Q: The target is indole-3-glycerol phosphate synthase from Flavobacteriales: MNILDKIIYEKQKEVSKNRILYPIQKLEKSILFNRKSLSLVRSIEKSCAGIIAEFKRKSPSKGIINDAISMEKVVKDYEEAGASGISILTDYSFFSGKNENLTKTRSIVSIPLLRKDFIIDEYQIIESKSIGSDVILLIAEILSKKKIKDFASLAKSLDLEVIIEIHCEKEIEKLTENSDIIGINNRNLRTFLVDFKNCSKLVSKVPKNYMKIAESGITDVESILHLQKKGFQGFLIGENFMKDKDPGKSCRNMIKALKSHENKNHNEI

The starting binder is a nanobody, numbered sequentially like the target: QVQLVESGGALVQPGGSLRLSCAASGFTERILVRRWYRQAPGKEREWVAGMVVGVPVTSYEDSVKGRFTISRDDARNTVYLQMNSLKPEDTAVYYCNVMGPKIYWGQGTQVTVSS

A model of the two together, with the target as the first chain:
């Protein structure tokens, strides 16, 4: 059983348990459930470099990345750095995340929140709304075209934005009209191998009308500038910030550098 | 008209306590998130504490954890910041903030911690 299959197996058990402890009727009574969501799409459009900054303590591929620093400090610093949104891991078993982390972040920041998890059941979409998320992730590797269509429709009905994550060309056929953002992942979720050219190869094959973000393996400003020229509007960055002693400063330095390059390009055009 | 009015700022000795209040009025929509910020002289405004109204979720900046407590009184539509074991570095103008459909700010209340 590869690691992705183990993650999905454990997620099925988690959802079954949580449905008993927190039935849908209870989730729908959350004061956050009727909240008007913030738009990640609009936030990225207003920025010069749509950085989605990720809080991630641990991953299956790297183990512990950073388990000592305060989440509250990191997410506050990400907002102050000028991030367009924050990605919060909520998977407990493999990432040491929890739903409370997203709800706490909601009380700290005023920018869009992406729930970073493995959505396999409609329960999780309702749960995402109830904990204060603005954006959900649907992974084409683990979902059929029909499930993506149904899940995206449900998310939109709950005022959530939807990221569809793809890794390979065959997954492009799974995109739907309810796809707000297309995430192109450089990392193979089954092998953890990173192909830094994967984003460049796939971007031309995605219809031009979709907002596109790049994921995994993004470590420097030059790579971001190259991908922006290829048509990417946003960049999901976690490990590169979180491995630093001061993730917020790491994020701020990157955003400052990107703004400096944009101003220079604007003046030359 | 929406208003946020902070009160309770004062001059306090180190180690002392102070309770700030933020009264909200004129809101037609439900207030979901209440926050406190502060701005020390020569510094940018920084987040201090936050709460989600109606759920047991509160959050605190690291330097105030264990010393500050955010709470609320729904009947008065008021949020409090109880500040204990005050230090000179807590000297700032304290602002309350409301997040609903829009983000609203109060005018601030001065807290000074000095001998």
């Amino acid at each position: 059983m590869n690691i992705l299959d183990k993650i999905i197996y454990e997620k099925q058990k988690e959802v079954s348990k949580n449905r008993i402890l927190y039935p849908i009727q209870k989730l729908e009574k959350s004061i956050l459930f009727n909240r008007k969501s913030l738009s990640l799409v609009r936030s990225i459009e207003k920025s010069c470099a749509g950085i989605i900054a990720e809080f991630k303590r641990k991953s299956p591929s790297k183990g512990i990345i950073n388990d000592a620093i305060s989440m509250e400090k990191v997410v506050k610093d990400y907002e102050e750095a000028g991030a367009s949104g924050i990605s919060i891991l909520t998977d407990y078993s493999f990432f040491s995340g929890k739903n409370e982390n997203l709800t706490k972040t909601r009380s700290i920041v005023s920018i869009p929140l992406l729930r970073k998890d493995f959505i396999i059941d409609e329960y999780q979409i309702i749960e995402s709304k109830s904990i204060g998320s603005d954006v959900i992730l649907l992974i084409a590797e683990i979902l059929s075209k029909k499930k993506i269509k149904d899940f995206a429709s449900l998310a939109k009905s709950l005022d959530l934005e939807v990221i569809i994550e793809i890794h390979c060309e065959k997954e492009i056929e799974k995109l739907t009209e309810n796809s707000d953002i297309i995430g192109i992942n450089n990392r193979n979720l089954r092998t953890f191998l990173v192909d830094f050219k994967n984003c460049s190869k796939l971007v031309s094959k995605v219809p031009k009308n979709y907002m596109k973000i790049a994921e995994s393996g993004i470590t420097d400003v030059e790579s971001i500038l190259h991908l922006q020229k290829k048509g990417f509007q946003g960049f999901l960055i976690g490990e590169n910030f979180m491995k630093d002693k001061d993730p917020g400063k790491s994020c701020r330095n990157m955003i400052k550098a990107l703004k400096s390059h944009e101003n220079k390009n604007h003046n030359e055009i | 008209q929406v208003q946020l009015v902070e009160s309770g700022g004062a001059l306090v000795q180190p180690g002392g306590s102070l309770r700030l209040s933020c009264a909200a009025s004129g809101f037609t929509e439900r207030i979901l998130v209440r926050r406190w910020y502060r701005q020390a002289p020569g510094k940018e405004r920084e987040w201090v504490a936050g709460m989600v109204v109606g759920v047991p979720v509160t959050s605190y900046e690291d330097s105030v954890k264990g010393r500050f407590t955010i709470s609320r009184d729904d009947a008065r539509n008021t949020v409090y910041l109880q500040m204990n074991s005050l230090k000179p570095e807590d000297t700032a103008v304290y602002y309350c903030n409301v997040m609903g459909p829009k983000i609203y700010w109060g005018q601030g209340t001065q807290v000074t911690v000095s001998s």

A: All structures and changes in binding here are computed, with no measurement to confirm them.

Q: The first mutant combines L32M in the binder's CDR1 with G50L in CDR2. L32 rests against target I31 and R35, while G50 only grazes target S107. Would this hurt the binder's grip?

A: Yes, it is predicted to weaken binding greatly, and no reliable pose emerges. Leucine may not fit where glycine leaves so little bulk, but the two mutations can't be separated here. The starting design remains the baseline.

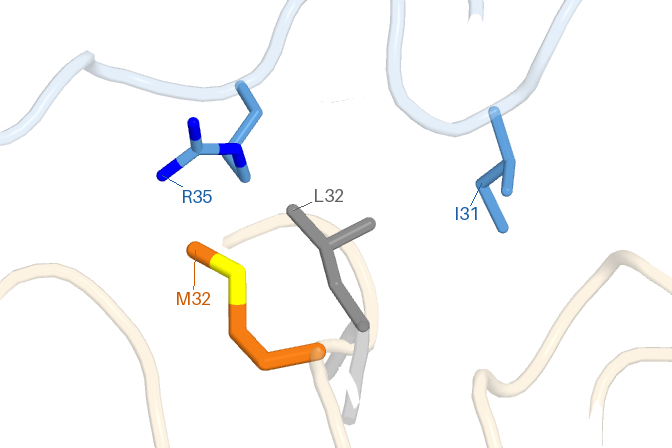
L32M is overlaid on the baseline pose near target I31 and R35, with the old side chain gray, the new one orange and target residues blue. Each close-up shows one of several predicted models, with close polar atoms joined by dashes; the text counts only contacts that most of the models share.

Q: In CDR2, binder M51 brushes target S107, and S59 hydrogen-bonds to S107 and packs against I108. Do M51D and S59Y leave binding unchanged?

A: No, predicted binding falls sharply, with no trustworthy pose. Tyrosine is probably too long to keep serine's hydrogen bond to this helix, and aspartate may put a charge somewhere sheltered. Either could be responsible.

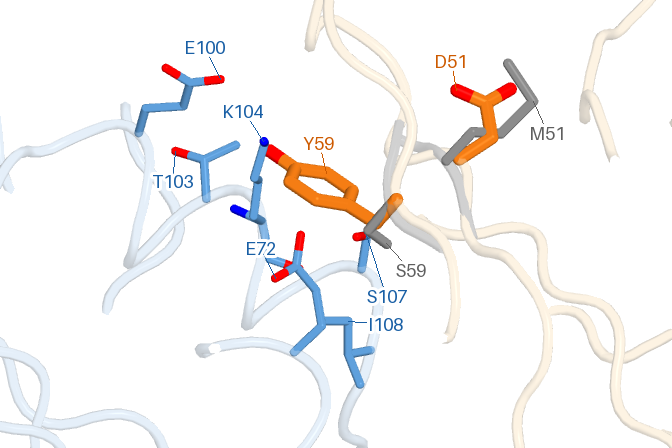
S59Y and M51D are overlaid on the baseline pose near target T103, K104, S107 and I108.

Q: Binder R30 in CDR1 leans on target I31, and binder I103 in CDR3 just reaches target S110. Could R30S with I103N cost some grip?

A: No, the modelled grip stays about as before. S30 has no lasting contact, and N103 still skims S110. The arginine's packing seems dispensable, unless asparagine makes up for it. Neither mutation is kept.

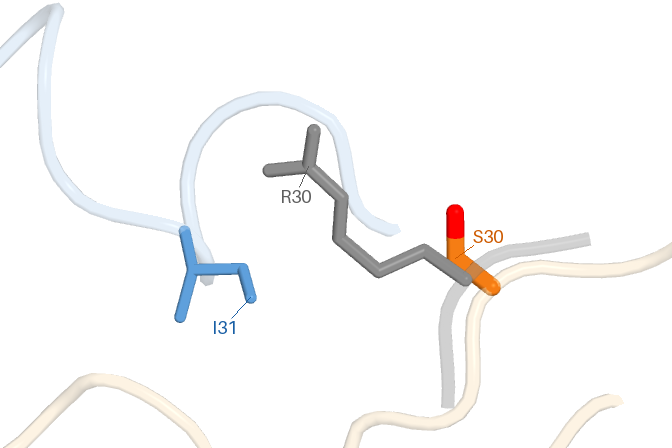
R30S is shown beside target I31.

Q: L32G removes the binder's CDR1 side chain that lies against target I31 and R35. Is it an upgrade?

A: Yes, a predicted upgrade, and it becomes the baseline. G32 only brushes target I31, and binder V33 stops packing against S107. Lost contacts don't explain a gain, though glycine might let CDR1 adopt a more comfortable shape.

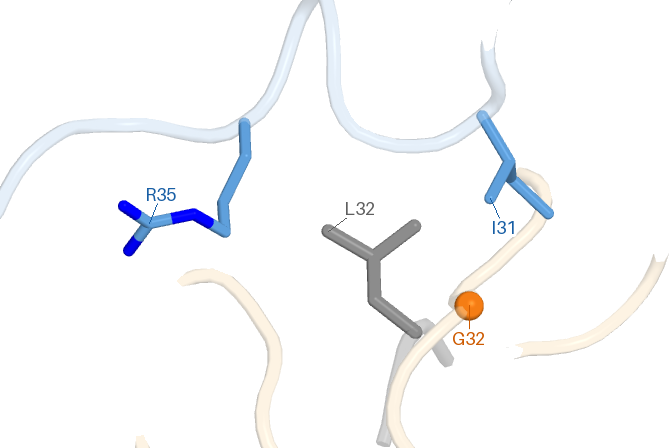
L32G is shown with target I31 and R35.

Q: Binder V52 in CDR2 sits against target L32. I wonder whether V52S makes this a weaker binder.

A: Yes, a far weaker one in the prediction, which finds no dependable pose. As the only mutation, it suggests that this spot needs a nonpolar side chain, since a small, polar serine would cover the target's leucine poorly.

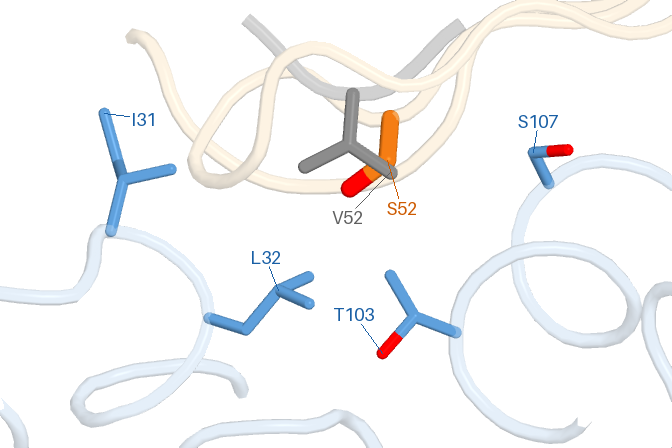
V52S is shown with target I31, L32, T103 and S107.

Q: Binder G32 has only a glancing contact with target I31, as M51 has with target S107. Do G32F and M51Y do anything to binding?

A: Yes, they are expected to weaken it, so both are dropped. F32 packs against target I31, N34 and R35, binder V33 returns to S107, and Y51 still only grazes S107. The added contacts don't account for the loss. Either ring might strain its own loop.

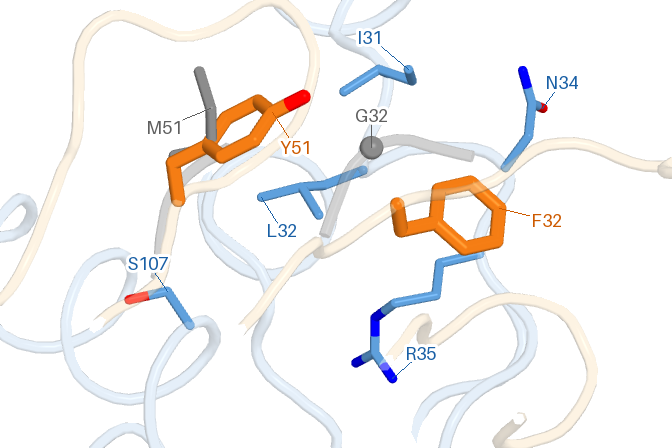
G32F and M51Y are shown with target I31, L32, N34, R35 and S107.

Q: In CDR2, binder V53 packs against target I31, and T58 lightly touches target K104. Would V53T with T58P hurt the grip?

A: Yes, modelled binding weakens drastically, leaving no credible pose. Threonine keeps valine's shape while adding a hydroxyl. Proline removes a backbone hydrogen-bond donor and could distort the stretch carrying binder V57 and S59, but this mutant alone can't assign blame.

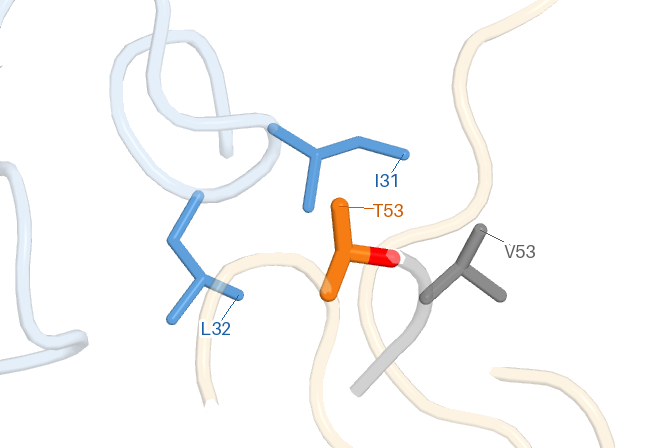
V53T is overlaid on the baseline pose near target I31 and L32.

Q: Binder G50 lies just within reach of target S107. Does G50H leave binding unchanged?

A: No, computed binding goes down steeply, and the binder has no convincing placement. A histidine ring probably has no room so near the target's helix, which also makes G50L a plausible cause of the first mutant's result.

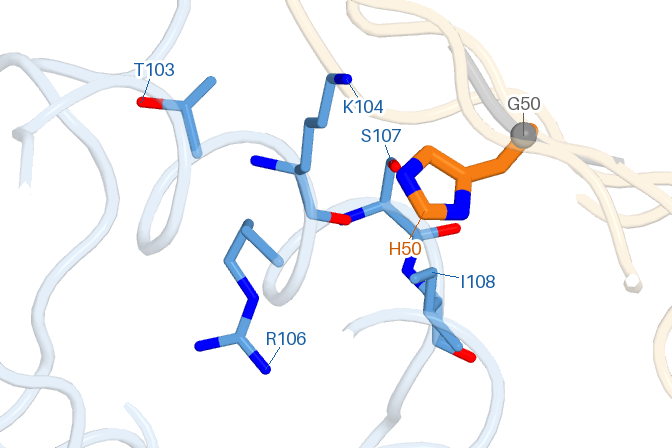
G50H is overlaid on the baseline pose near target T103, K104, R106, S107 and I108.

Q: Binder R30 rests on target I31, and binder I103 skims target S110. Could R30K with I103V cost some grip?

A: Yes, the predicted grip loosens, and the baseline stands. K30 still packs against I31 and V103 still skims S110, so the contacts offer no explanation. These conservative swaps fare worse than serine and asparagine do at the same positions.

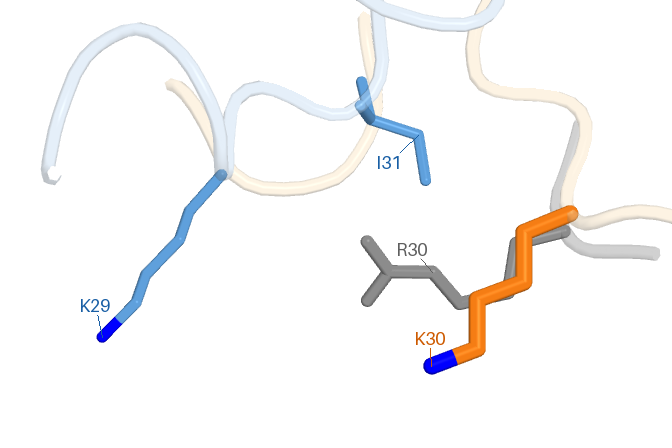
R30K is shown with target K29 and I31.

Q: Now V53T is paired with I103D. Binder V53 lies against target I31, and binder I103 is at the edge of target S110. Is this an upgrade?

A: Yes, an upgrade by prediction, and both mutations join the baseline. T53 keeps the I31 contact, and D103 only brushes S110. Binder M99 shifts from target L38 to R106, and binder R35 loses its hydrogen bond to the target's V109 backbone.

Aspartate may suit the positively charged surroundings, including target K36 and R106, though neither mutation is isolated. Since threonine is tolerated here, T58P looks the likelier cause of the earlier loss.

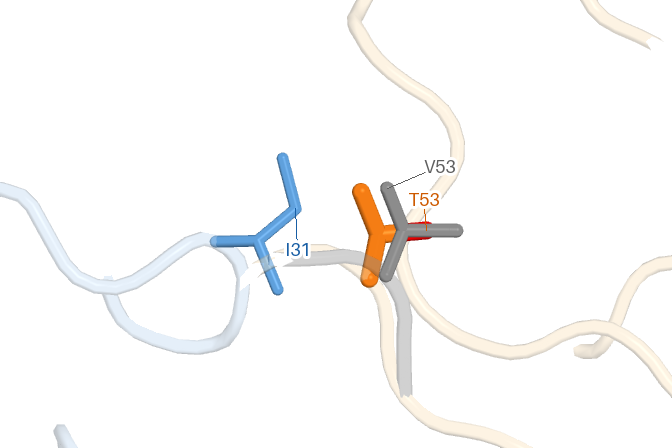
V53T is shown against target I31.

Q: Binder I31 in CDR1 grazes the target's own I31, and binder D103 grazes target S110. Do I31L and D103P make a weaker binder?

A: Yes, weaker in the model, so neither is kept. Neither new residue holds a steady contact. Binder R35 regains its bond to the V109 backbone, but binder E61 loses its salt bridge to target K76. That loss may matter, as may proline's constraint on CDR3.

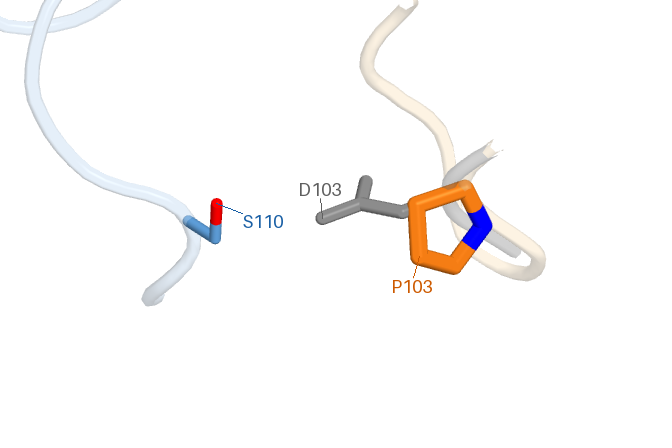
D103P is shown near target S110.

Q: Binder G32 brushes target I31, while P101 in CDR3 packs against target K36. Do G32Y and P101D do anything to binding?

A: Not really, the prediction is about neutral, and the baseline is unchanged. Y32 packs against target I31, N34 and R35 and hydrogen-bonds to the N34 backbone, while D101 scarcely reaches K36. Binder R35 trades the target's I108 backbone for that of V109, and binder V52 and M99 leave target T103 and R106, respectively. Gains and losses may cancel, so bulk at binder position 32 is not necessarily harmful.

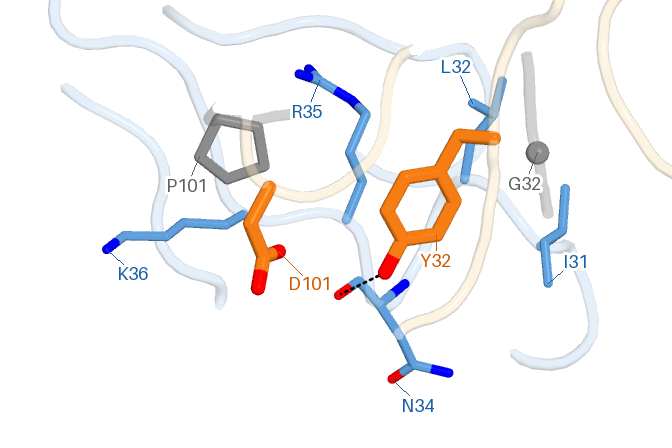
G32Y and P101D are shown with target I31, L32, N34, R35 and K36.

Q: Binder G50 makes only faint contact with target S107. Would G50N hurt the grip?

A: Yes, it is predicted to weaken binding severely, with no reliable pose. Leucine, histidine and asparagine differ in chemistry, yet each accompanies the same result. Lack of space is the simplest inference.

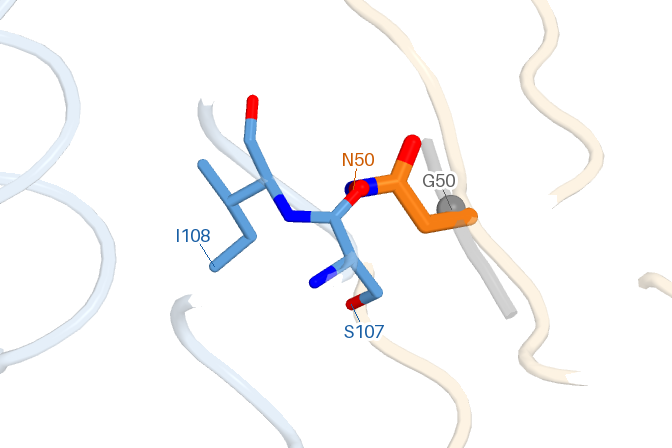
G50N is shown near target S107 and I108.

Q: G100 in the binder's CDR3 just touches target L38. Does G100Y leave binding unchanged?

A: No, expected binding goes down, and glycine stays. The tyrosine finds no stable partner on the target. It may cost the loop a useful backbone shape while adding nothing to the interface.

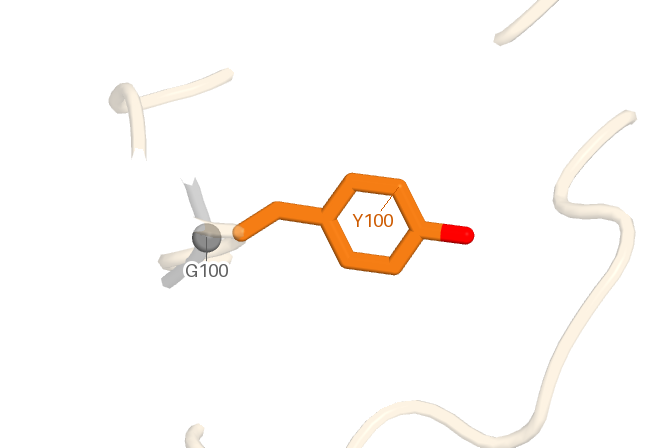
G100Y is shown with no target residue close enough to draw.

Q: Binder V33 in CDR1 lightly touches target L32, R106 and S107, and V57 in CDR2 packs against target T103 and K104. Could V33Y with V57N cost some grip?

A: Yes, the computed grip loosens greatly, and no pose can be trusted. Tyrosine may crowd the target's helix, and asparagine may be too polar to replace valine's packing. Their effects can't be told apart.

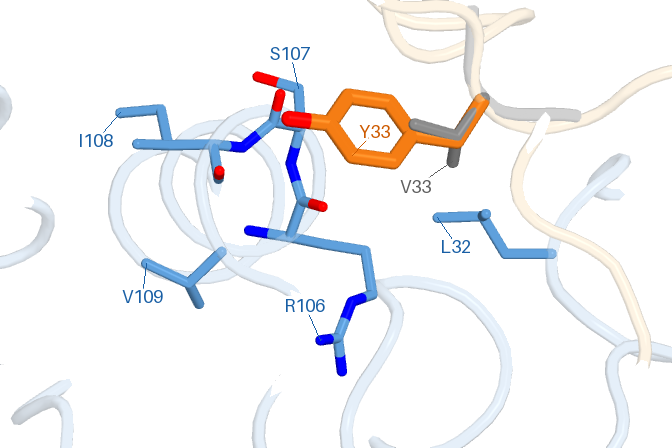
V33Y is overlaid on the baseline pose near target L32, R106, S107, I108 and V109.

Q: Binder V52 packs against target L32 and T103, and M99 in CDR3 against target R106. Is V52I with M99L an upgrade?

A: Yes, a modelled upgrade, and both are kept. I52 packs against target L32 and S107, L99 settles on S110, and binder R35 recovers its bond to the V109 backbone. A slightly larger nonpolar residue at 52 may fill the space better, consistent with the serine result, but M99L could equally supply the gain.

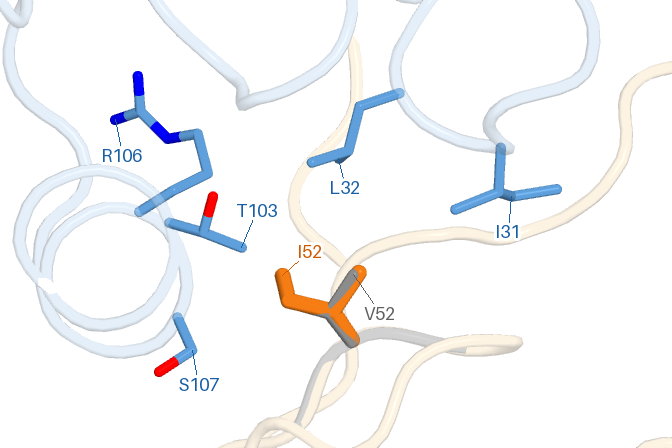
V52I is shown with target I31, L32, T103, R106 and S107.

Q: Which design is best overall?

A: That last mutant, which carries L32G, V52I, V53T, M99L and I103D. It has a confidently modelled interface and is predicted to bind far better than the start.

Its sequence is: QVQLVESGGALVQPGGSLRLSCAASGFTERIGVRRWYRQAPGKEREWVAGMITGVPVTSYEDSVKGRFTISRDDARNTVYLQMNSLKPEDTAVYYCNVLGPKDYWGQGTQVTVSS

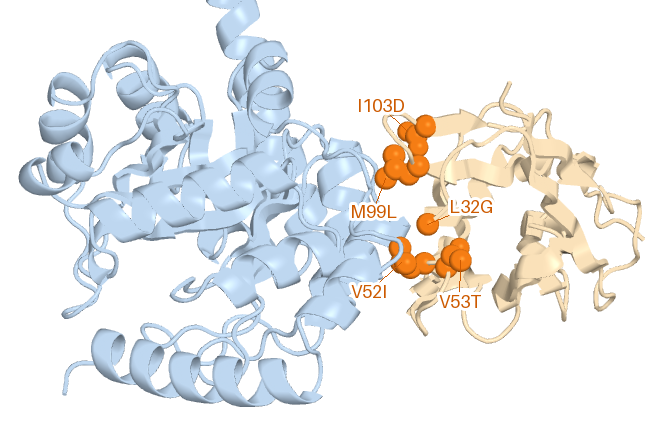
The final complex shows the target in pale blue, the binder in pale orange and the side chains that differ from the start as orange spheres.

Q: What does this target want from a binder?

A: The predictions favor a close fit along the target's helix from T103 to I108 and the loop after it. Binder R35 hydrogen-bonds to S110 and the I108 and V109 backbones, S59 hydrogen-bonds to S107, and V57 packs on T103 and K104. In the framework, W47 covers target K76 and I108, while E61 and K65 form salt bridges with K76 and E72. R35 and those framework residues are never mutated, so their importance is inferred from contacts.

The clearest predicted preferences are glycine at binder position 50 and a branched nonpolar residue at 52, facing target L32. Glycine also does better than leucine at 32 and tyrosine at 100. Leucine at 99 and aspartate at 103, which hydrogen-bonds to target S110 in the final model, belong to favored pairs, as does threonine at 53.

The predictions argue against adding a side chain at 50 or putting serine at 52. Less certainly, because they appear only in pairs, they disfavor proline at 58 or 103, tyrosine at 33 or 59, and asparagine at 57. Extra contacts with the target's loop from I31 to R35 do not by themselves bring better predicted binding.